# Mutating a nanobody against a YlbF family regulator

The target is a YlbF family regulator from Chloroflexota: MNDQVNEDIEIASSSIVKQSARDFAAAIAETPQFKAFEQAAYAFRNDQAAQQAMQALQQKQQSLRPLMQLNALNNIQREELLELQSAFTSQPVVQEYFSAQVELTTLCQALGDELSGAIGLNYAAACVASCCG

The starting nanobody, numbered sequentially along its chain: QVQLVESGGGLVQAGGSLRLSCAASGATIEFITMTWFRQAPGKEREFVAAVIAVPGFPTYLPSVKGRFTISRDNAKNTVYLQMSSLKPEDTAVYYCGGSWDPFGAVTLKLDYWGQGTQVTVSS

Predicted starting complex, target first:
Amino acid sequence: MNDQVNEDIEIASSSIVKQSARDFAAAIAETPQFKAFEQAAYAFRNDQAAQQAMQALQQKQQSLRPLMQLNALNNIQREELLELQSAFTSQPVVQEYFSAQVELTTLCQALGDELSGAIGLNYAAACVASCCG
Amino acid sequence: QVQLVESGGGLVQAGGSLRLSCAASGATIEFITMTWFRQAPGKEREFVAAVIAVPGFPTYLPSVKGRFTISRDNAKNTVYLQMSSLKPEDTAVYYCGGSWDPFGAVTLKLDYWGQGTQVTVSS
């Protein structure tokens, strides 16, 4: 066959690869890690106490950001931030959401490494090493 | 501007220990979620450990849990990664990072990061 790099063959190979990637993503969505993350994210978004704690912390951080960057908080401001941070991080739904996020991220990183190892070639320089910078 | 500088890397035998330090300047880290991540040649960046908010809620990559401990010393504006029971698989450049968003630490959506320090674990 004159594969004239038969551009259709190479385009078809690209199309097949893209479909395989979609199938792979669909399989990830069925993993226990992804389902646990979805459940934890739902619980976190629908927990009024956790959402209020997050909003209070974020609003206070935003208002104090310049002073924090100058290391110029007074003791009252510092203690208020510490209290808000503790109130947020002590929520069980927050801890569960963070833990589920770690498990899913770890799975995705392991799968990325598996893919990089399996394809072995020109991917290494172009795709993996430079994509997260 | 916040600057993060890692130190403490080196060559160590498997089973050994190292303590990495991340010194920050330009802002206090007390209210920033701090993270360690690593990158081995040919691999993507990998989250290792983070400490969310003071008094600190630490979380870890499952494969290092029980072997690595993240901590912070706000008086010295420094974050540490105590590594023990090191394995050849832990060989990587280790980076310190910071994020105003607590969830950014795990996904490596960072506002600041350092230049890294090499850790090499020999068999």

All structures and binding effects described here are predictions, not measurements.

## Step 1: I52P+F57W+P102D

With I52P+F57W+P102D, predicted binding is far weaker than for the starting nanobody, which remains the template, the best design so far. In CDR2, I52 rests on target T89 and F98, and F57 on Q95 and F98, while P102 in CDR3 grazes target F88 and F98. The mutant cannot be placed reliably, so its contacts offer no explanation.

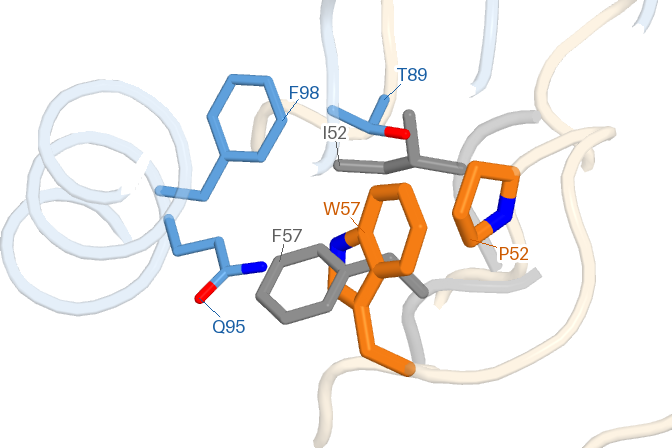
F57W and I52P near target T89, Q95 and F98, with old side chains gray, new ones orange and target residues blue. The close-ups each come from a single predicted structure, whose polar contacts are dashed; the description keeps to bonds found in a majority of the models.

## Step 2: P55I

P55I comes out behind in the prediction and is dropped. The CDR2 proline only brushes target S86. The isoleucine variant has no dependable pose, leaving the cause open.

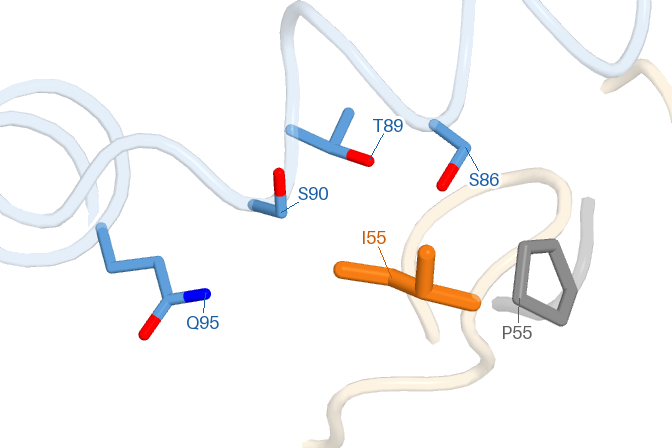
P55I beside target S86, T89, S90 and Q95.

## Step 3: A53S+V54G+P55S

Computed binding goes up sharply with A53S+V54G+P55S, which becomes the template. Previously, V54 lay against target L82 while its neighbors hardly reached the helix. G54 gives up that packing, but both serines make backbone hydrogen bonds to target T89. S55 adds further bonds to T89 and nestles against S90. Small, flexible residues plausibly let CDR2 fit this polar patch, though no single mutation can take the credit.

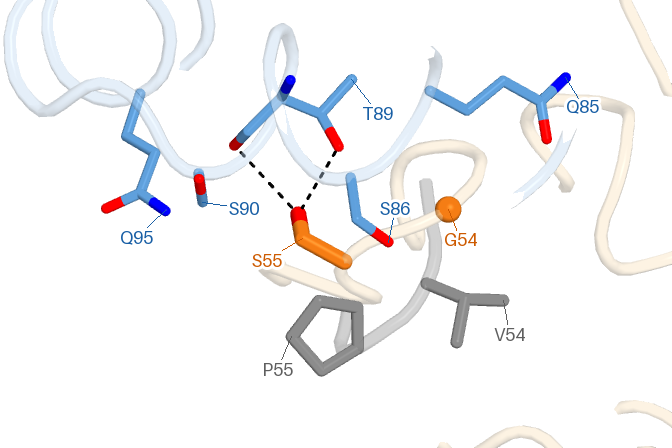
P55S and V54G near target Q85, S86, T89 and S90, with the old binder overlaid on the new pose.

## Step 4: F31L

F31L is favored by the calculation and carried forward. In CDR1, leucine keeps phenylalanine's packing against target R78, L81 and L82 and its backbone hydrogen bond to Q85, but stops packing against L73 and Q85. A smaller aliphatic group may fit this leucine-rich surface more comfortably, although hydrogen bonds also shift elsewhere.

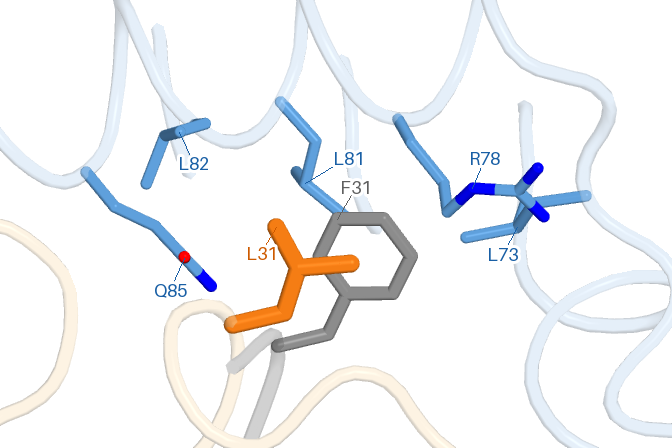
F31L among target L73, R78, L81, L82 and Q85.

## Step 5: S53T+T59M

S53T+T59M leaves predicted binding about level, and the template stands. In CDR2, threonine preserves the backbone bond to target T89 and adds packing against Q85. Methionine covers target F98 and V102, as T59 does. Both seem to fill the existing roles.

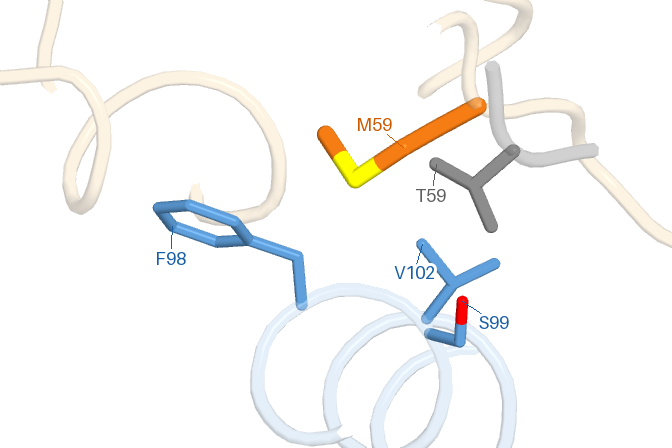
T59M beside target F98, S99 and V102.

## Step 6: T33N+I52F

T33N+I52F outperforms the template in silico and replaces it. In CDR1, T33 skims target F98, whereas N33 has no steady partner. F52 meets target T89 and F98 as isoleucine did, and its aromatic ring may cover them better. Salt bridges also appear from binder E30 and K43 to target R78 and D113, respectively. The two mutations' contributions cannot be separated.

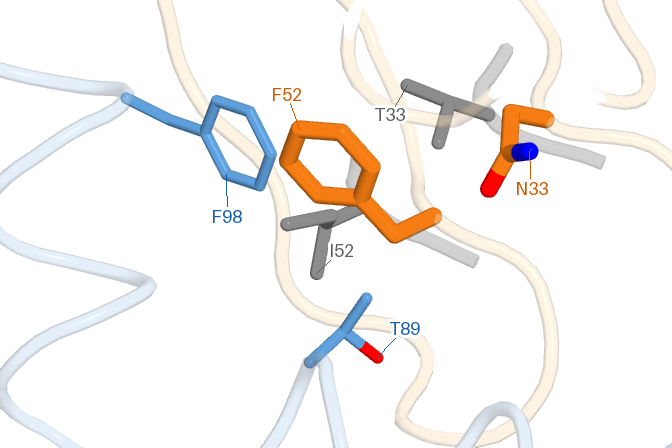
I52F and T33N with target T89 and F98.

## Step 7: E30D+G54L+F57N

The calculation strongly disfavors E30D+G54L+F57N, so it is discarded. D30 retains the salt bridge to target R78 but leaves L82, L54 adds packing against target L82 and S86, and N57 gains a hydrogen bond to target Q95. However, binder S53 and S55 lose their bonds to target T89, suggesting that bulk in place of glycine displaces CDR2.

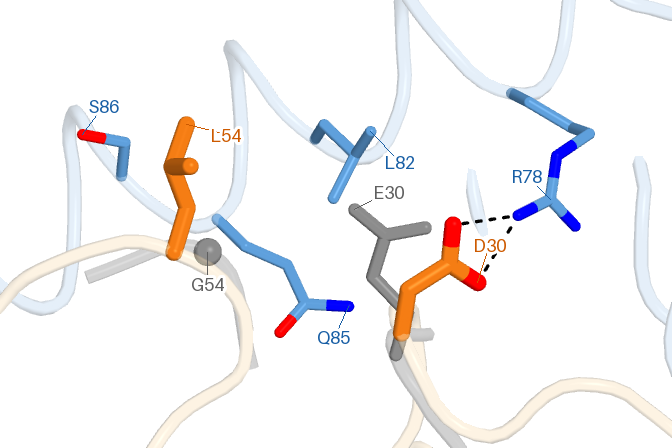
E30D and G54L near target R78, L82, Q85 and S86.

## Step 8: A27P+F57W

Computed binding is essentially unchanged by A27P+F57W, which is not adopted. In CDR1, P27 contacts target N71 more fully than alanine, and in CDR2, W57 adds a hydrogen bond to target Q95 and packing against F98. Losses may offset these gains, including the bonds from binder L31 and S53 to target Q85. Tryptophan is tolerated here, hinting that it does not explain step 1 alone.

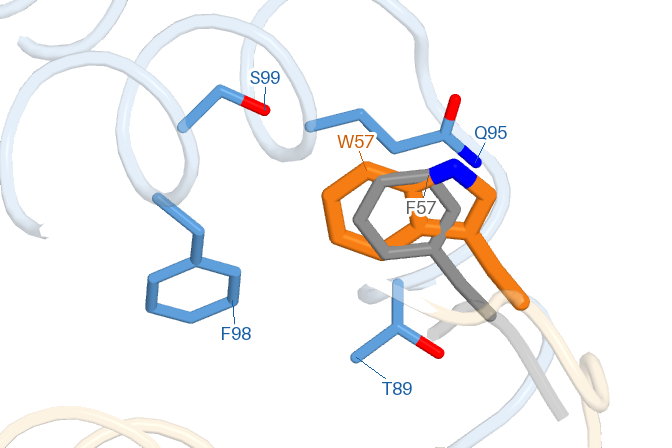
F57W beside target T89, Q95, F98 and S99.

## Step 9: G54D

G54D makes predicted binding weaker, so glycine stays. Aspartate merely grazes target L82, a nonpolar residue offering nothing to its charge. As in step 7, binder S53 and S55 lose their bonds to target T89. This isolated mutation supports the idea that glycine helps by shaping the loop.

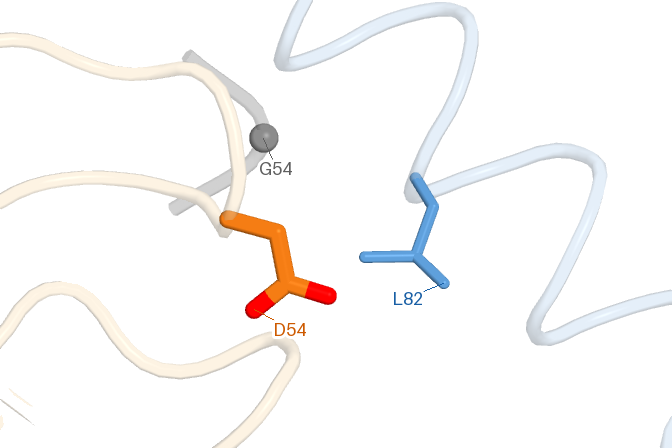
G54D near target L82, with the old binder overlaid on the new pose.

## Step 10: L31K+P102I

L31K+P102I falls far behind in the prediction and is set aside. Lysine lies along target L73 and R78, giving up leucine's contact with L82 and backbone bond to Q85. A positive charge probably suits this nonpolar, arginine-flanked site poorly. I102 keeps proline's contacts with target F88 and F98 and adds T89, but may loosen CDR3.

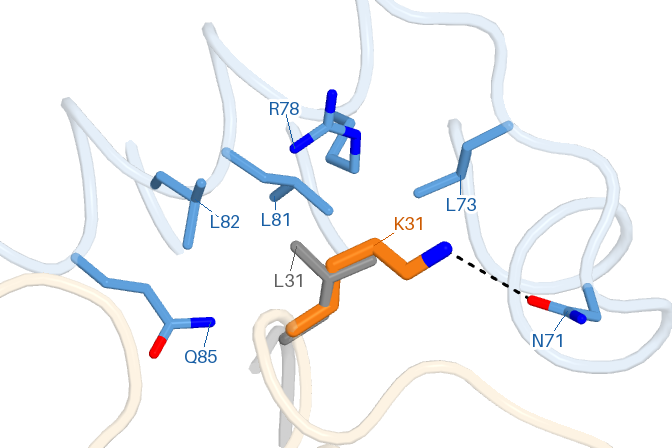
L31K among target L73, R78, L81, L82 and Q85.

## Step 11: S55I+F57Y+T107I

Computed binding goes down with S55I+F57Y+T107I, and the template is kept. I55 trades serine's hydrogen bond to target T89 for packing and a backbone bond at S86. Y57 still leans on target Q95, and CDR3 position 107 remains marginal to target Q101. The missing serine hydroxyl is therefore a plausible cause.

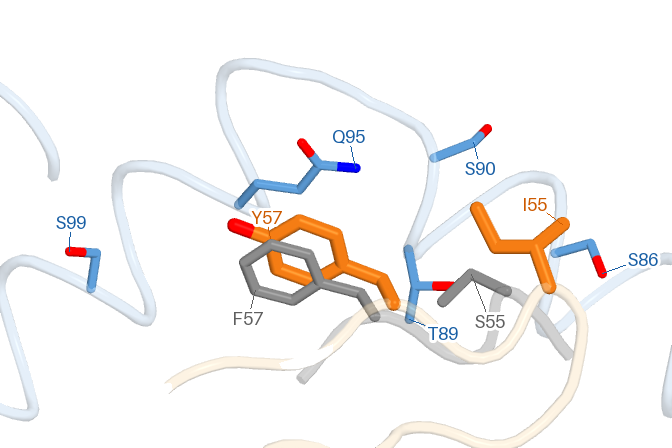
S55I and F57Y near target S86, T89, S90 and Q95.

## Step 12: S53L+V106Y

S53L+V106Y underperforms badly in silico and is rejected. Leucine preserves the backbone bond to target T89 but replaces serine's hydrogen bond to Q85 with packing. In CDR3, valine contacts target F98 and Q101, whereas tyrosine keeps only F98. Either larger side chain could be crowding its site.

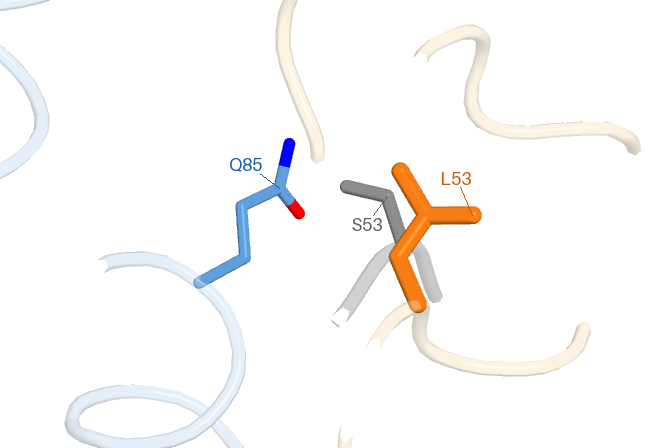
S53L beside target Q85.

## Step 13: F52A+S55G+F57I

Predicted binding is weaker for F52A+S55G+F57I, which is not retained. A52 no longer reaches target F98, and G55 loses serine's hydrogen bond and packing at target T89 and its contact with S90. I57 maintains contact with target Q95. Trimming CDR2 this far appears to remove useful interactions.

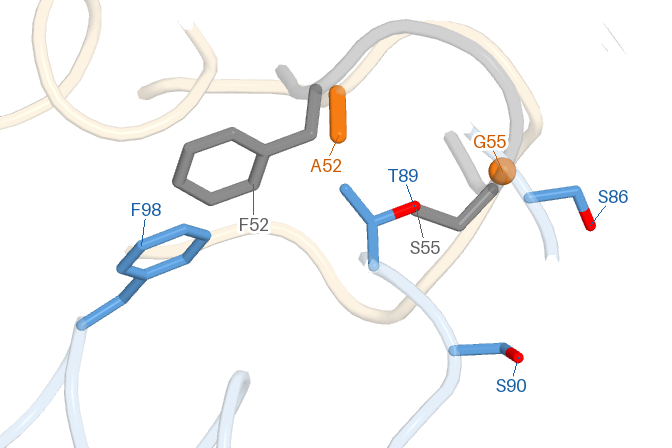
S55G and F52A with target S86, T89, S90 and F98.

## Step 14: F52H+S53R+F57S

F52H+S53R+F57S is disfavored by the calculation, leaving the template in place. H52 still covers target T89 and F98, but S57 largely withdraws from target Q95. The long R53 hydrogen-bonds to target Q61 and Q85 and lies across L81 and L82. Binder positions 53 and 55 both lose their bonds to target T89, which the new contacts apparently cannot replace.

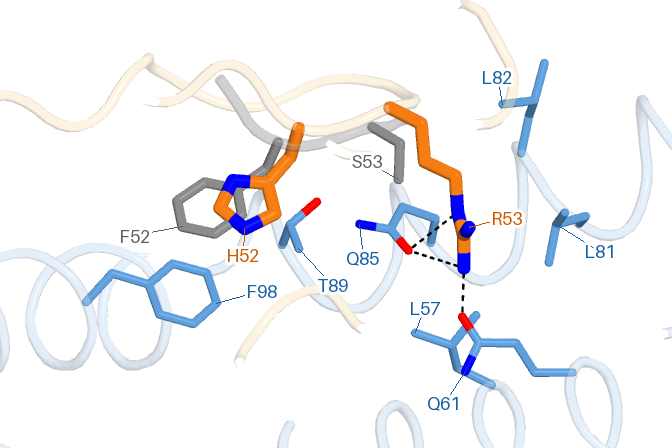
S53R and F52H among target Q61, L81, L82, Q85, T89 and F98.

## Step 15: L31W+G54N

With L31W+G54N, computed binding drops steeply, and neither mutation is kept. Tryptophan extends beyond leucine's contacts to target M68, L73 and L81 but loses the backbone bond to Q85. N54 presses against target L82, which glycine only brushed. Target D113 loses its salt bridge with binder K43 and sits near the like-charged binder E44. The added bulk may shift the whole nanobody.

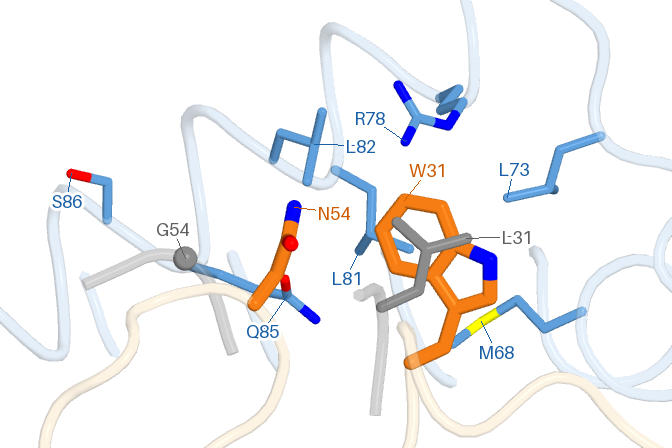
L31W and G54N near target M68, L73, R78, L82 and Q85.

## The resulting design

The best design is the template from step 6, carrying F31L+T33N+I52F+A53S+V54G+P55S. It has a confidently modelled interface and far stronger predicted binding than the starting nanobody.

Its sequence: QVQLVESGGGLVQAGGSLRLSCAASGATIELINMTWFRQAPGKEREFVAAVFSGSGFPTYLPSVKGRFTISRDNAKNTVYLQMSSLKPEDTAVYYCGGSWDPFGAVTLKLDYWGQGTQVTVSS

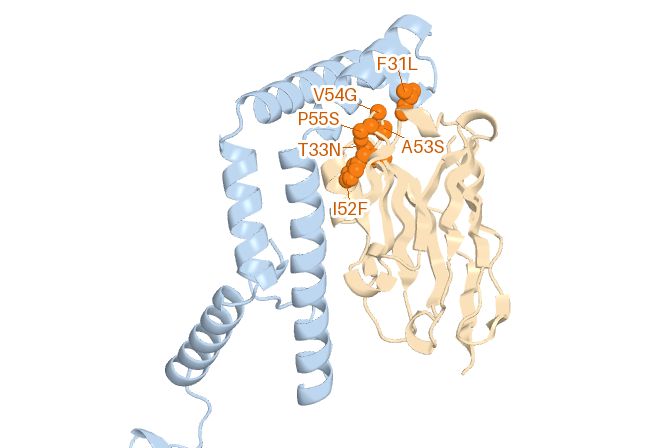
The final complex, with the target pale blue, the binder pale orange and the mutated side chains as orange spheres.

## What this target wants from a binder

The predictions favor a compact CDR2 turn: small hydroxyl-bearing residues at 53 and 55, hydrogen-bonded to target T89, with glycine between them. They favor leucine at 31 against target R78 and L82, beside an acidic residue at 30 paired with R78. Phenylalanine at 52, introduced together with N33, appears to suit target F98. Binder P102, F103 and V106 supply further nonpolar cover around F98, and position 57 accepts phenylalanine or tryptophan against target Q95.

The calculation disfavors designs with a side chain at 54, a long one at 53, lysine or a large aromatic at 31, or no hydroxyl at 55, though much of this evidence comes from combined mutations. Extra contacts are not predicted to pay when they cost CDR2 its hydrogen bonds to target T89.